The target was an NTF2 fold domain-containing protein from Flavobacteriia.

Target sequence: MESPLIPKKENAIDYAENILFELYGKEKIQYEKPYQIHLICDYWIMTGTLPKGMKGGTFELVFDSWNGKILILKHGK

Starting nanobody, numbered sequentially along the chain: QVQLVESGGGLVQPRGSLRLSCAASGFTSLIGTVSWYRQAPGKEREMVSTILIFNGRANYSDSVKGRFTISRDNAKNTVYLHMNSLKPEDTAVYYCNANAGLREPWGQGTQVTVSS

A model of the two together, with the target as the first chain:
Amino acid sequence: MESPLIPKKENAIDYAENILFELYGKEKIQYEKPYQIHLICDYWIMTGTLPKGMKGGTFELVFDSWNGKILILKHGK
Amino acid sequence: QVQLVESGGGLVQPRGSLRLSCAASGFTSLIGTVSWYRQAPGKEREMVSTILIFNGRANYSDSVKGRFTISRDNAKNTVYLHMNSLKPEDTAVYYCNANAGLREPWGQGTQVTVSS
């Protein structure tokens, strides 16, 4: 593969939101902003923020920048 | 849970073309990635191409780059692999899988045979 499919932060956020909105609902994920997102060793690592006073957890999503492979996808618990 | 079904395989002459289909059912939309893999007899399954569903960007293995094109039709929940300039070494069972094979089980695949 000659270049990563998800090279930039904005690409990673768009990819992640498409997945998270479909699985958990757009409004729920939007309440978990701001996102923390970092590129570490060719993997995007993204988490949400649980607003003060809210119960439950937030999401964790880890995916390969080169091919989009999702390694970790969970929310809460 | 997504169920993916491969189709479109067959016997083709060298330098011929073939279009494979990867159709999802029981799922309102594909998300993440869909990848095509292939496995020839006695060899390990290898990645052929991957597409990001949300924007259609795609990668290809070096062995197929310039000859194969992956595409998506989100309205039909279907991903295609258009294979051109086929070679005998492309002979294999072709599989599609979501999220780069993270979700099991694999389907039965579709056989592509390029005559020598």

All structures and binding effects here were computed, not measured, and may be mistaken.

## Variant 1: positions 50, 52 and 59

Once the binder's threonine 50 was changed to phenylalanine, leucine 52 to phenylalanine and asparagine 59 to tryptophan, the predicted interaction weakened sharply from that of the starting design, the first reference. No reliable pose emerged. These CDR2 residues had all touched target Leu5, with Leu52 also meeting Ile6 and Tyr15, and Asn59 hydrogen-bonding to the Trp66 backbone. The aromatic rings may have overcrowded that patch.

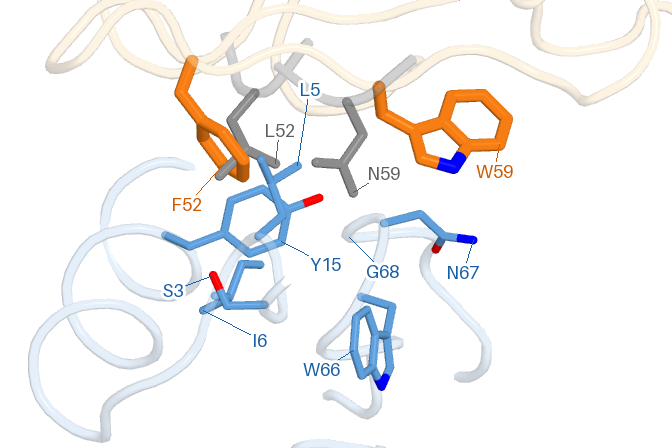
Leucine 52 to phenylalanine and asparagine 59 to tryptophan near target Leu5, Tyr15 and Trp66, with old side chains gray, new ones orange and target residues blue. These views use one predicted model apiece and draw its polar contacts as dashes; the text follows the consensus of the predictions, so the two can differ.

## Variant 2: positions 50 and 58

With threonine 50 changed to leucine and alanine 58 to tryptophan, predicted binding fell steeply. Leu50 settled against target Leu5 and Asn67, which threonine had only brushed, while Trp58, like alanine, hardly reached Leu5. Binder Thr33 traded its packing against target Tyr15 and Gly68 for a hydrogen bond to Tyr15. These contacts did not explain so large a loss.

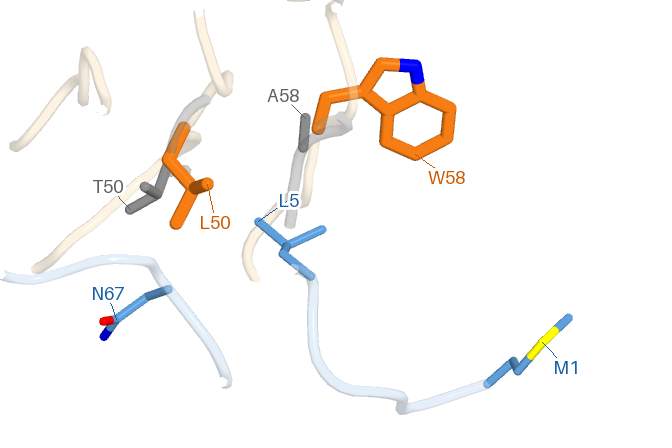
Threonine 50 to leucine and alanine 58 to tryptophan beside target Met1, Leu5 and Asn67.

## Variant 3: position 52

Carrying leucine 52 to tyrosine, the binder was predicted to bind far worse than the reference. It could no longer be placed with confidence. Leucine had fitted among target Leu5, Ile6 and Tyr15, a largely hydrophobic site that probably lacked room for a rigid ring and its hydroxyl.

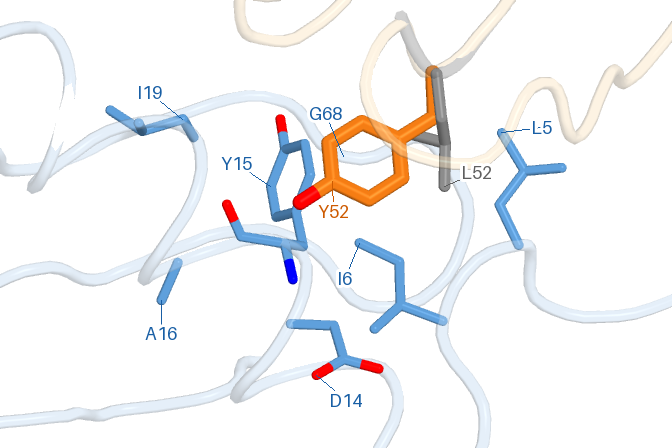
Leucine 52 to tyrosine, laid onto the reference pose among target Leu5, Ile6 and Tyr15.

## Variant 4: position 54

Changing phenylalanine 54 to tyrosine rendered the binder more potent in the prediction. The CDR2 ring still lay against Asp14, Tyr15 and Asn18 on the target's helix, and the added hydroxyl hydrogen-bonded to the Asn11 backbone. Binder Ile31 and Gly32 also picked up contacts with target Asn18. Tyrosine apparently suited this polar surface by adding an anchor without sacrificing packing. This variant became the reference.

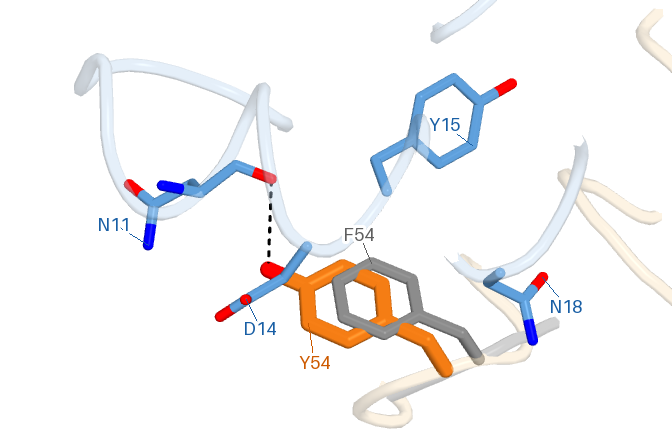
Phenylalanine 54 to tyrosine beside target Asn11, Asp14, Tyr15 and Asn18.

## Variant 5: positions 31 and 50

In the variant with isoleucine 31 to asparagine and threonine 50 to histidine, the modelled bond with the target was much weaker than the reference's. Ile31 in CDR1 had covered target Asn18, Ile19, Glu22 and Leu23, whereas asparagine offered only a hydrogen bond to Glu22. His50 leaned on target Met1 and Asn67 instead of Leu5. Either loss of nonpolar contact could have contributed.

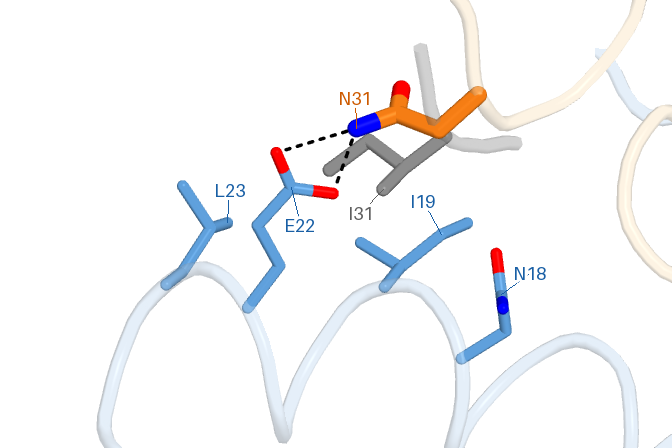
Isoleucine 31 to asparagine near target Asn18, Ile19, Glu22 and Leu23.

## Variant 6: positions 32 and 59

Once glycine 32 to threonine and asparagine 59 to isoleucine were introduced, the predicted interaction weakened. Thr32 replaced glycine's backbone hydrogen bond to target Asn18 with one to Tyr15, and rested against Tyr15 and Ile19. Ile59 kept target Leu5 but lost Met1. CDR1 seemed to rearrange, as binder Ile31 left most of its helix partners while Ser29 and Leu30 moved in.

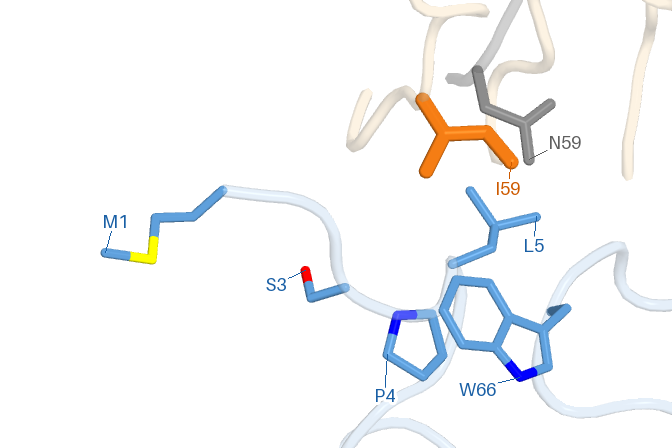
Asparagine 59 to isoleucine near target Met1, Leu5 and Trp66.

## Variant 7: positions 32, 54 and 102

With glycine 32 to isoleucine, tyrosine 54 to tryptophan and leucine 102 to alanine, predicted binding dropped heavily. No dependable complex was obtained. The changes added bulk beside target Asn18, removed the hydroxyl that reached Asn11, and shortened a CDR3 side chain that had met Ile70. Their effects could not be separated.

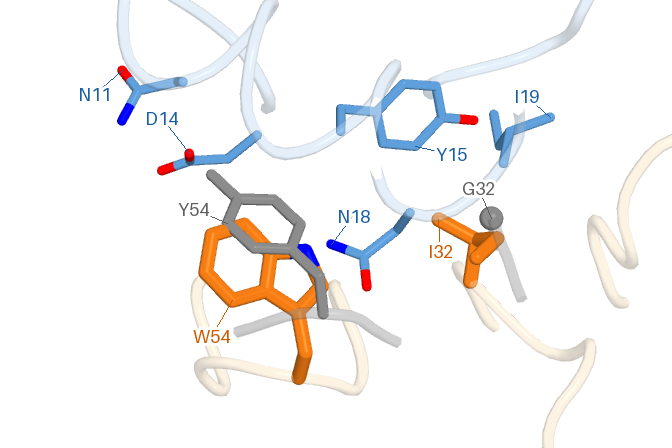
Tyrosine 54 to tryptophan and glycine 32 to isoleucine near target Asn11, Tyr15 and Asn18.

## Variant 8: position 32

Carrying glycine 32 to arginine, the binder was expected to bind worse than the reference. Arginine lay along target Tyr15 and Ile19, hydrogen-bonded to Asn18 and formed a salt bridge with Glu22. However, binder Ile31 lost its hold on Asn18, Ile19 and Glu22. As with threonine, a side chain here seemed to displace its neighbor, and an exposed salt bridge may have been poor compensation.

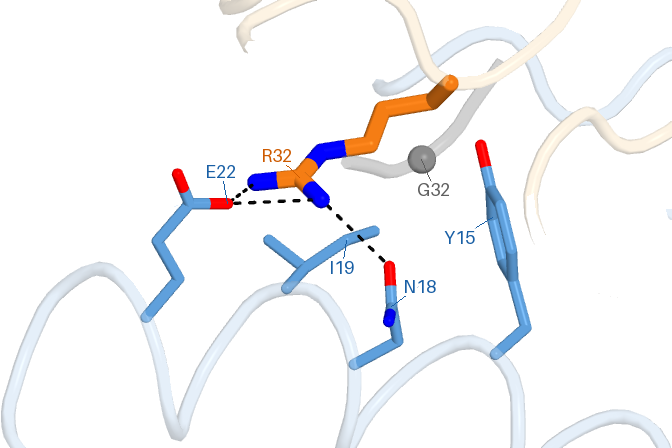
Glycine 32 to arginine beside target Tyr15, Asn18, Ile19 and Glu22.

## Variant 9: position 52

Changing leucine 52 to phenylalanine rendered the binder far less potent in the prediction. Again there was no trustworthy pose. Since phenylalanine lacks tyrosine's hydroxyl, size and shape were the likelier problem between target Leu5, Ile6 and Tyr15. This change alone could have accounted for the result of variant 1.

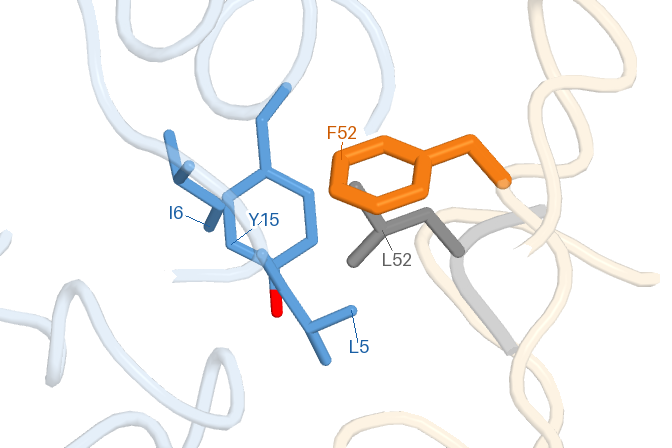
Leucine 52 to phenylalanine among target Leu5, Ile6 and Tyr15.

## Variant 10: position 100

In the alanine 100 to valine variant, the computed bond was about as strong as in the reference, which was retained. Alanine in CDR3 had grazed target Lys69, and valine merely grazed Leu23 and Ile70, suggesting a peripheral position. Binder Ile31 and Gly32 lost their contacts with target Asn18 at no evident cost.

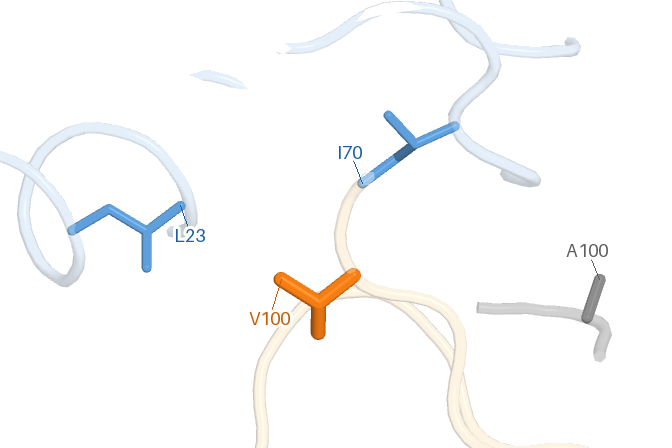
Alanine 100 to valine near target Leu23 and Ile70, with the old binder laid onto the new pose.

## Variant 11: positions 32, 57 and 102

Once glycine 32 to arginine, arginine 57 to tryptophan and leucine 102 to phenylalanine were introduced, the predicted interaction weakened greatly. Arg32 again reached target Glu22 while binder Ile31 pulled back. Trp57 stayed against target Leu5, its backbone hydrogen bond moving from Pro4 to Leu5, and Phe102 extended from target Ile70 to Ile72 and Leu73. The contacts did not explain why this fared worse than Arg32 alone.

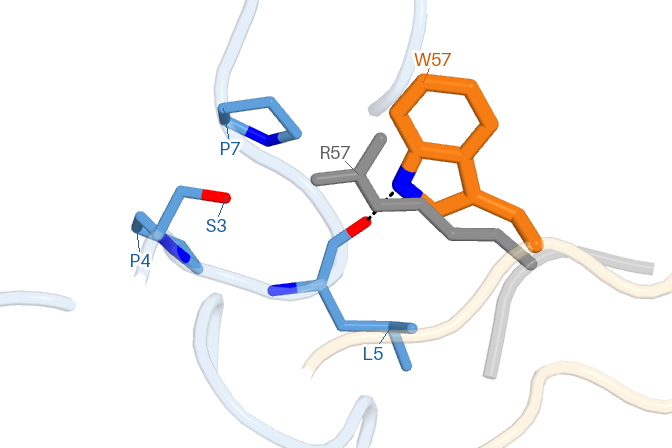
Arginine 57 to tryptophan beside target Ser3, Pro4, Leu5 and Pro7.

## Variant 12: position 30

With leucine 30 to arginine, predicted binding weakened severely. Leucine had made no lasting contact, and arginine only skimmed target Glu22, without a salt bridge. Binder Ser29 gained a hydrogen bond to Glu22, but Ile31 came away from target Asn18, Ile19 and Glu22. The cost was probably indirect, through the shape of CDR1 in this background.

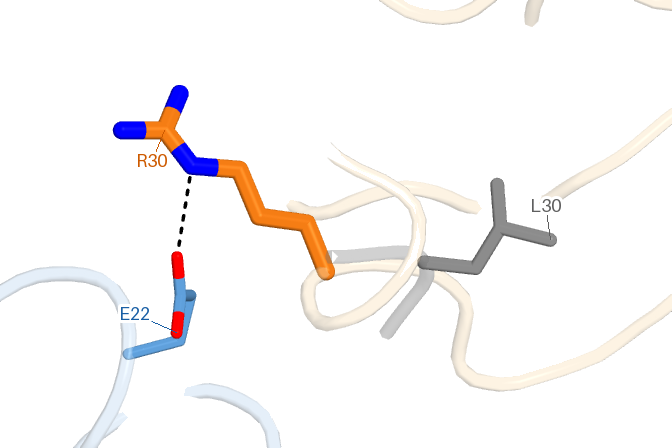
Leucine 30 to arginine near target Glu22.

## Variant 13: positions 31, 50 and 54

Carrying isoleucine 31 to threonine, threonine 50 to leucine and tyrosine 54 to isoleucine, the binder was predicted to bind much worse than the reference. The pose shifted. Thr31 made only a hydrogen bond to target Asn18, Ile54 retained only Asp14, and Leu50 stayed on Leu5. Binder Leu52 lost target Ile6, and Asn99 lost its packing against Ile70. Shrinking both helix-facing side chains may have unseated the binder.

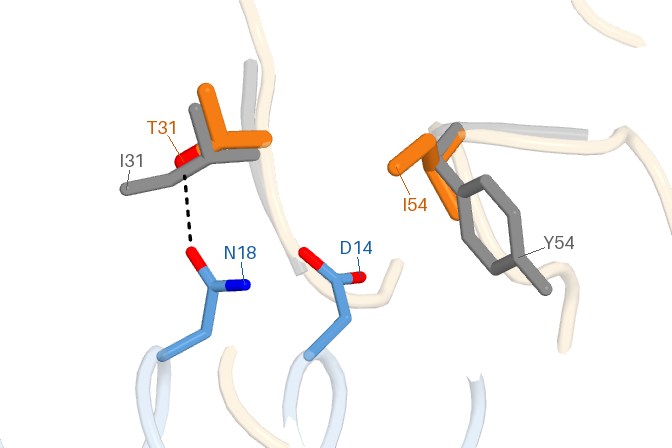
Isoleucine 31 to threonine and tyrosine 54 to isoleucine near target Asp14 and Asn18, with the old binder laid onto the new pose.

## Variant 14: positions 29, 32 and 58

Changing serine 29 to asparagine, glycine 32 to arginine and alanine 58 to proline rendered the binder much less potent in the prediction. Positions 29 and 58 remained at the fringes of target Glu22 and Leu5, respectively. Arg32 kept its salt bridge but made no hydrogen bond to target Asn18, and binder Ile31 retreated again. Proline may also have strained CDR2.

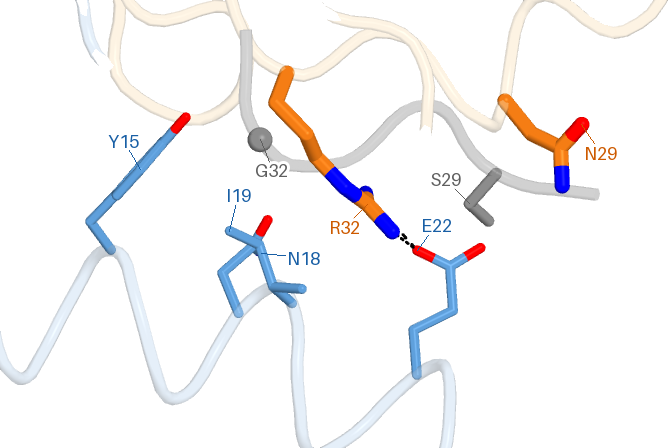
Glycine 32 to arginine and serine 29 to asparagine near target Tyr15, Asn18, Ile19 and Glu22.

## Variant 15: positions 31, 54 and 99

In the variant with isoleucine 31 to methionine, tyrosine 54 to isoleucine and asparagine 99 to tryptophan, the modelled bond was weaker than the reference's. Met31 preserved most of isoleucine's packing, and Trp99 added target Leu73 to Ile70. Ile54, however, touched only target Asn18, giving up Asp14, Tyr15 and the Asn11 hydrogen bond. That made the missing ring the likeliest cause.

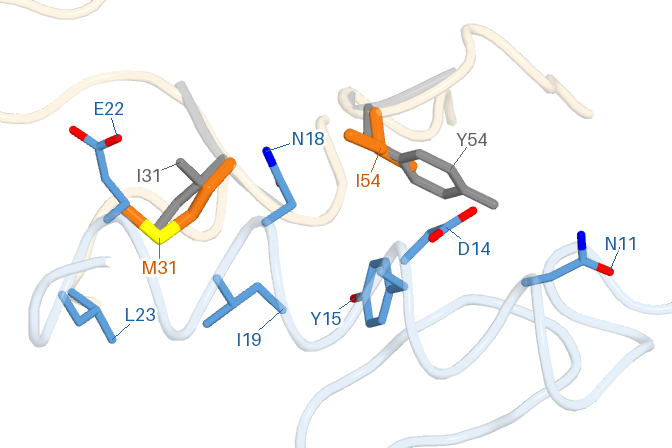
Isoleucine 31 to methionine and tyrosine 54 to isoleucine along the target helix from Asn11 to Leu23.

## Variant 16: positions 33, 52 and 100

Once threonine 33 to arginine, leucine 52 to arginine and alanine 100 to isoleucine were introduced, the predicted interaction weakened drastically. The binder found no convincing placement. Thr33 had sat against target Tyr15 and Gly68, near Leu52's hydrophobic site. Burying long, charged side chains there was probably costlier than enlarging peripheral position 100.

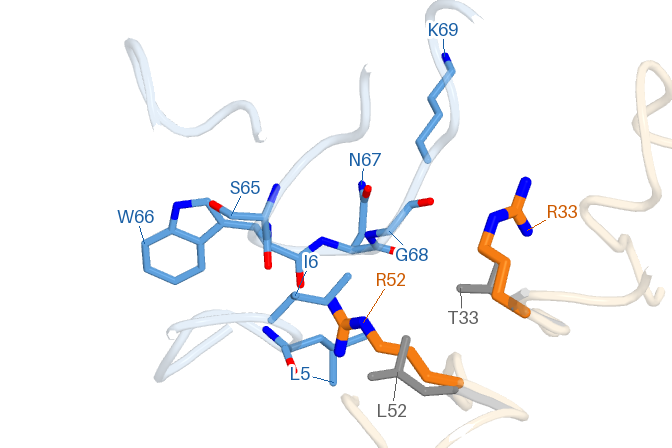
Leucine 52 to arginine and threonine 33 to arginine, laid onto the reference pose near target Leu5, Ile6 and Gly68.

## Variant 17: positions 50 and 58

With threonine 50 to proline and alanine 58 to serine, predicted binding improved. Pro50 nestled against target Met1 and Asn67 as well as Leu5, while Ser58 stayed marginal. Binder Thr33 exchanged its packing against target Tyr15 for hydrogen bonds to Tyr15 and the Gly68 backbone. Proline's compact ring may have fitted well, but leucine had made similar contacts in variant 2, and neither change was tested alone. This became the reference.

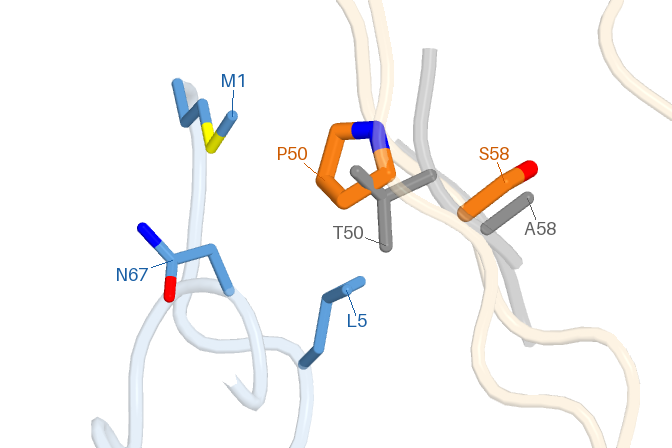
Threonine 50 to proline and alanine 58 to serine beside target Met1, Leu5 and Asn67.

## Variant 18: positions 31, 52 and 54

Carrying isoleucine 31 to phenylalanine, leucine 52 to arginine and tyrosine 54 to serine, the binder was expected to bind far worse than the reference. Its pose was unresolved. All three original residues had gripped the target's helix, and Leu52 also held Leu5 and Ile6. Burying a charge at 52 or losing the ring at 54 could each have been responsible.

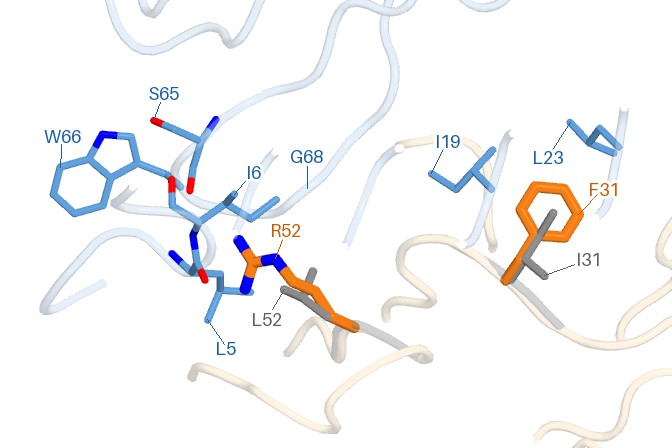
Leucine 52 to arginine and isoleucine 31 to phenylalanine, laid onto the reference pose near target Leu5, Ile6, Ile19 and Leu23.

## Variant 19: positions 30, 33 and 103

Changing leucine 30 to arginine, threonine 33 to asparagine and arginine 103 to leucine rendered the binder more potent in the prediction. Asn33 kept threonine's hydrogen bonds and added one to target Lys69, which binder Asn97 and Asn99 also engaged. Arg30 now lay against target Leu23, and position 103 still made no lasting contact.

Binder Ile31 lost its helix packing, so that loss was not always prohibitive. The network around Lys69 may have compensated, though no change was isolated in this background. Arg30, costly alone in variant 12, apparently depended on its context. These changes were kept.

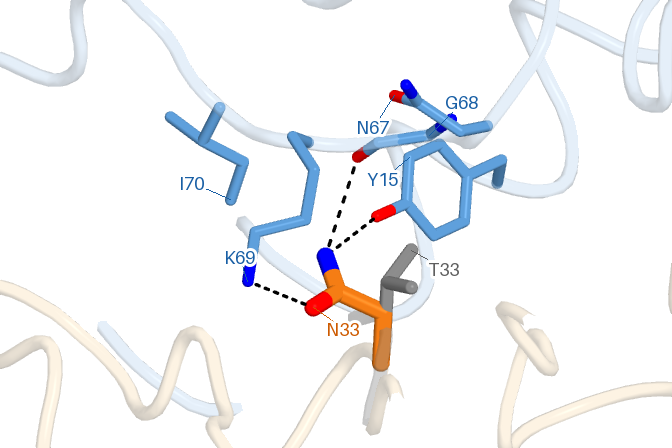
Threonine 33 to asparagine beside target Tyr15, Gly68 and Lys69.

## The resulting design

Variant 19 was the best overall, with a confidently modelled interface and far stronger predicted binding than the starting nanobody. It carried Arg30, Asn33, Pro50, Tyr54, Ser58 and Leu103.

Its sequence: QVQLVESGGGLVQPRGSLRLSCAASGFTSRIGNVSWYRQAPGKEREMVSPILIYNGRSNYSDSVKGRFTISRDNAKNTVYLHMNSLKPEDTAVYYCNANAGLLEPWGQGTQVTVSS

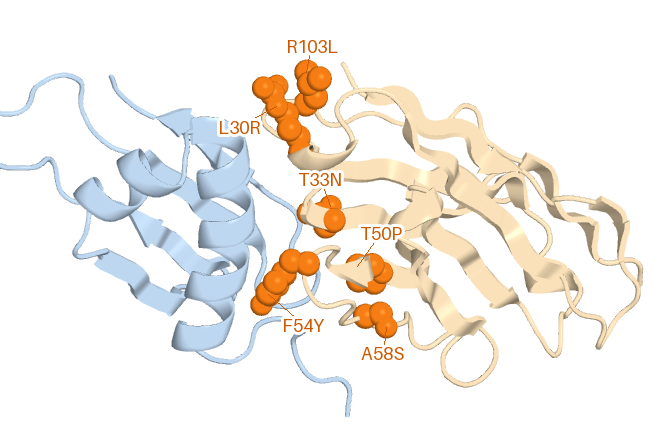
The final complex, with the target pale blue, the binder pale orange and side chains that differ from the start as orange spheres.

## What the predictions favored

The predictions favored leucine at binder position 52, between target Leu5, Ile6 and Tyr15, and tyrosine at 54, against Asp14, Tyr15 and Asn18. Tyrosine was the only change shown to help by itself, although its Asn11 hydrogen bond was not evident in the final model. Along the target's N-terminal loop, they favored compact Pro50 paired with small Ser58, while Arg57 and Asn59 bonded to the backbone and Lys65 paired with target Glu2.

Around target Lys69, they favored polar partners: asparagines at binder positions 33, 97 and 99, and Glu104 for a salt bridge. Binder Leu102 supplied hydrophobic contact with target Leu23 and Leu73, while Ser29 and Arg30 met Glu22 and Leu23.

They disfavored aromatic or charged residues at binder position 52 and, less conclusively, any replacement of Gly32 or Tyr54. Pulling Ile31 off the helix usually accompanied weaker predicted binding, the exception coming with the new hydrogen bonds to target Lys69. Added bulk or a salt bridge to Glu22 was not enough in itself.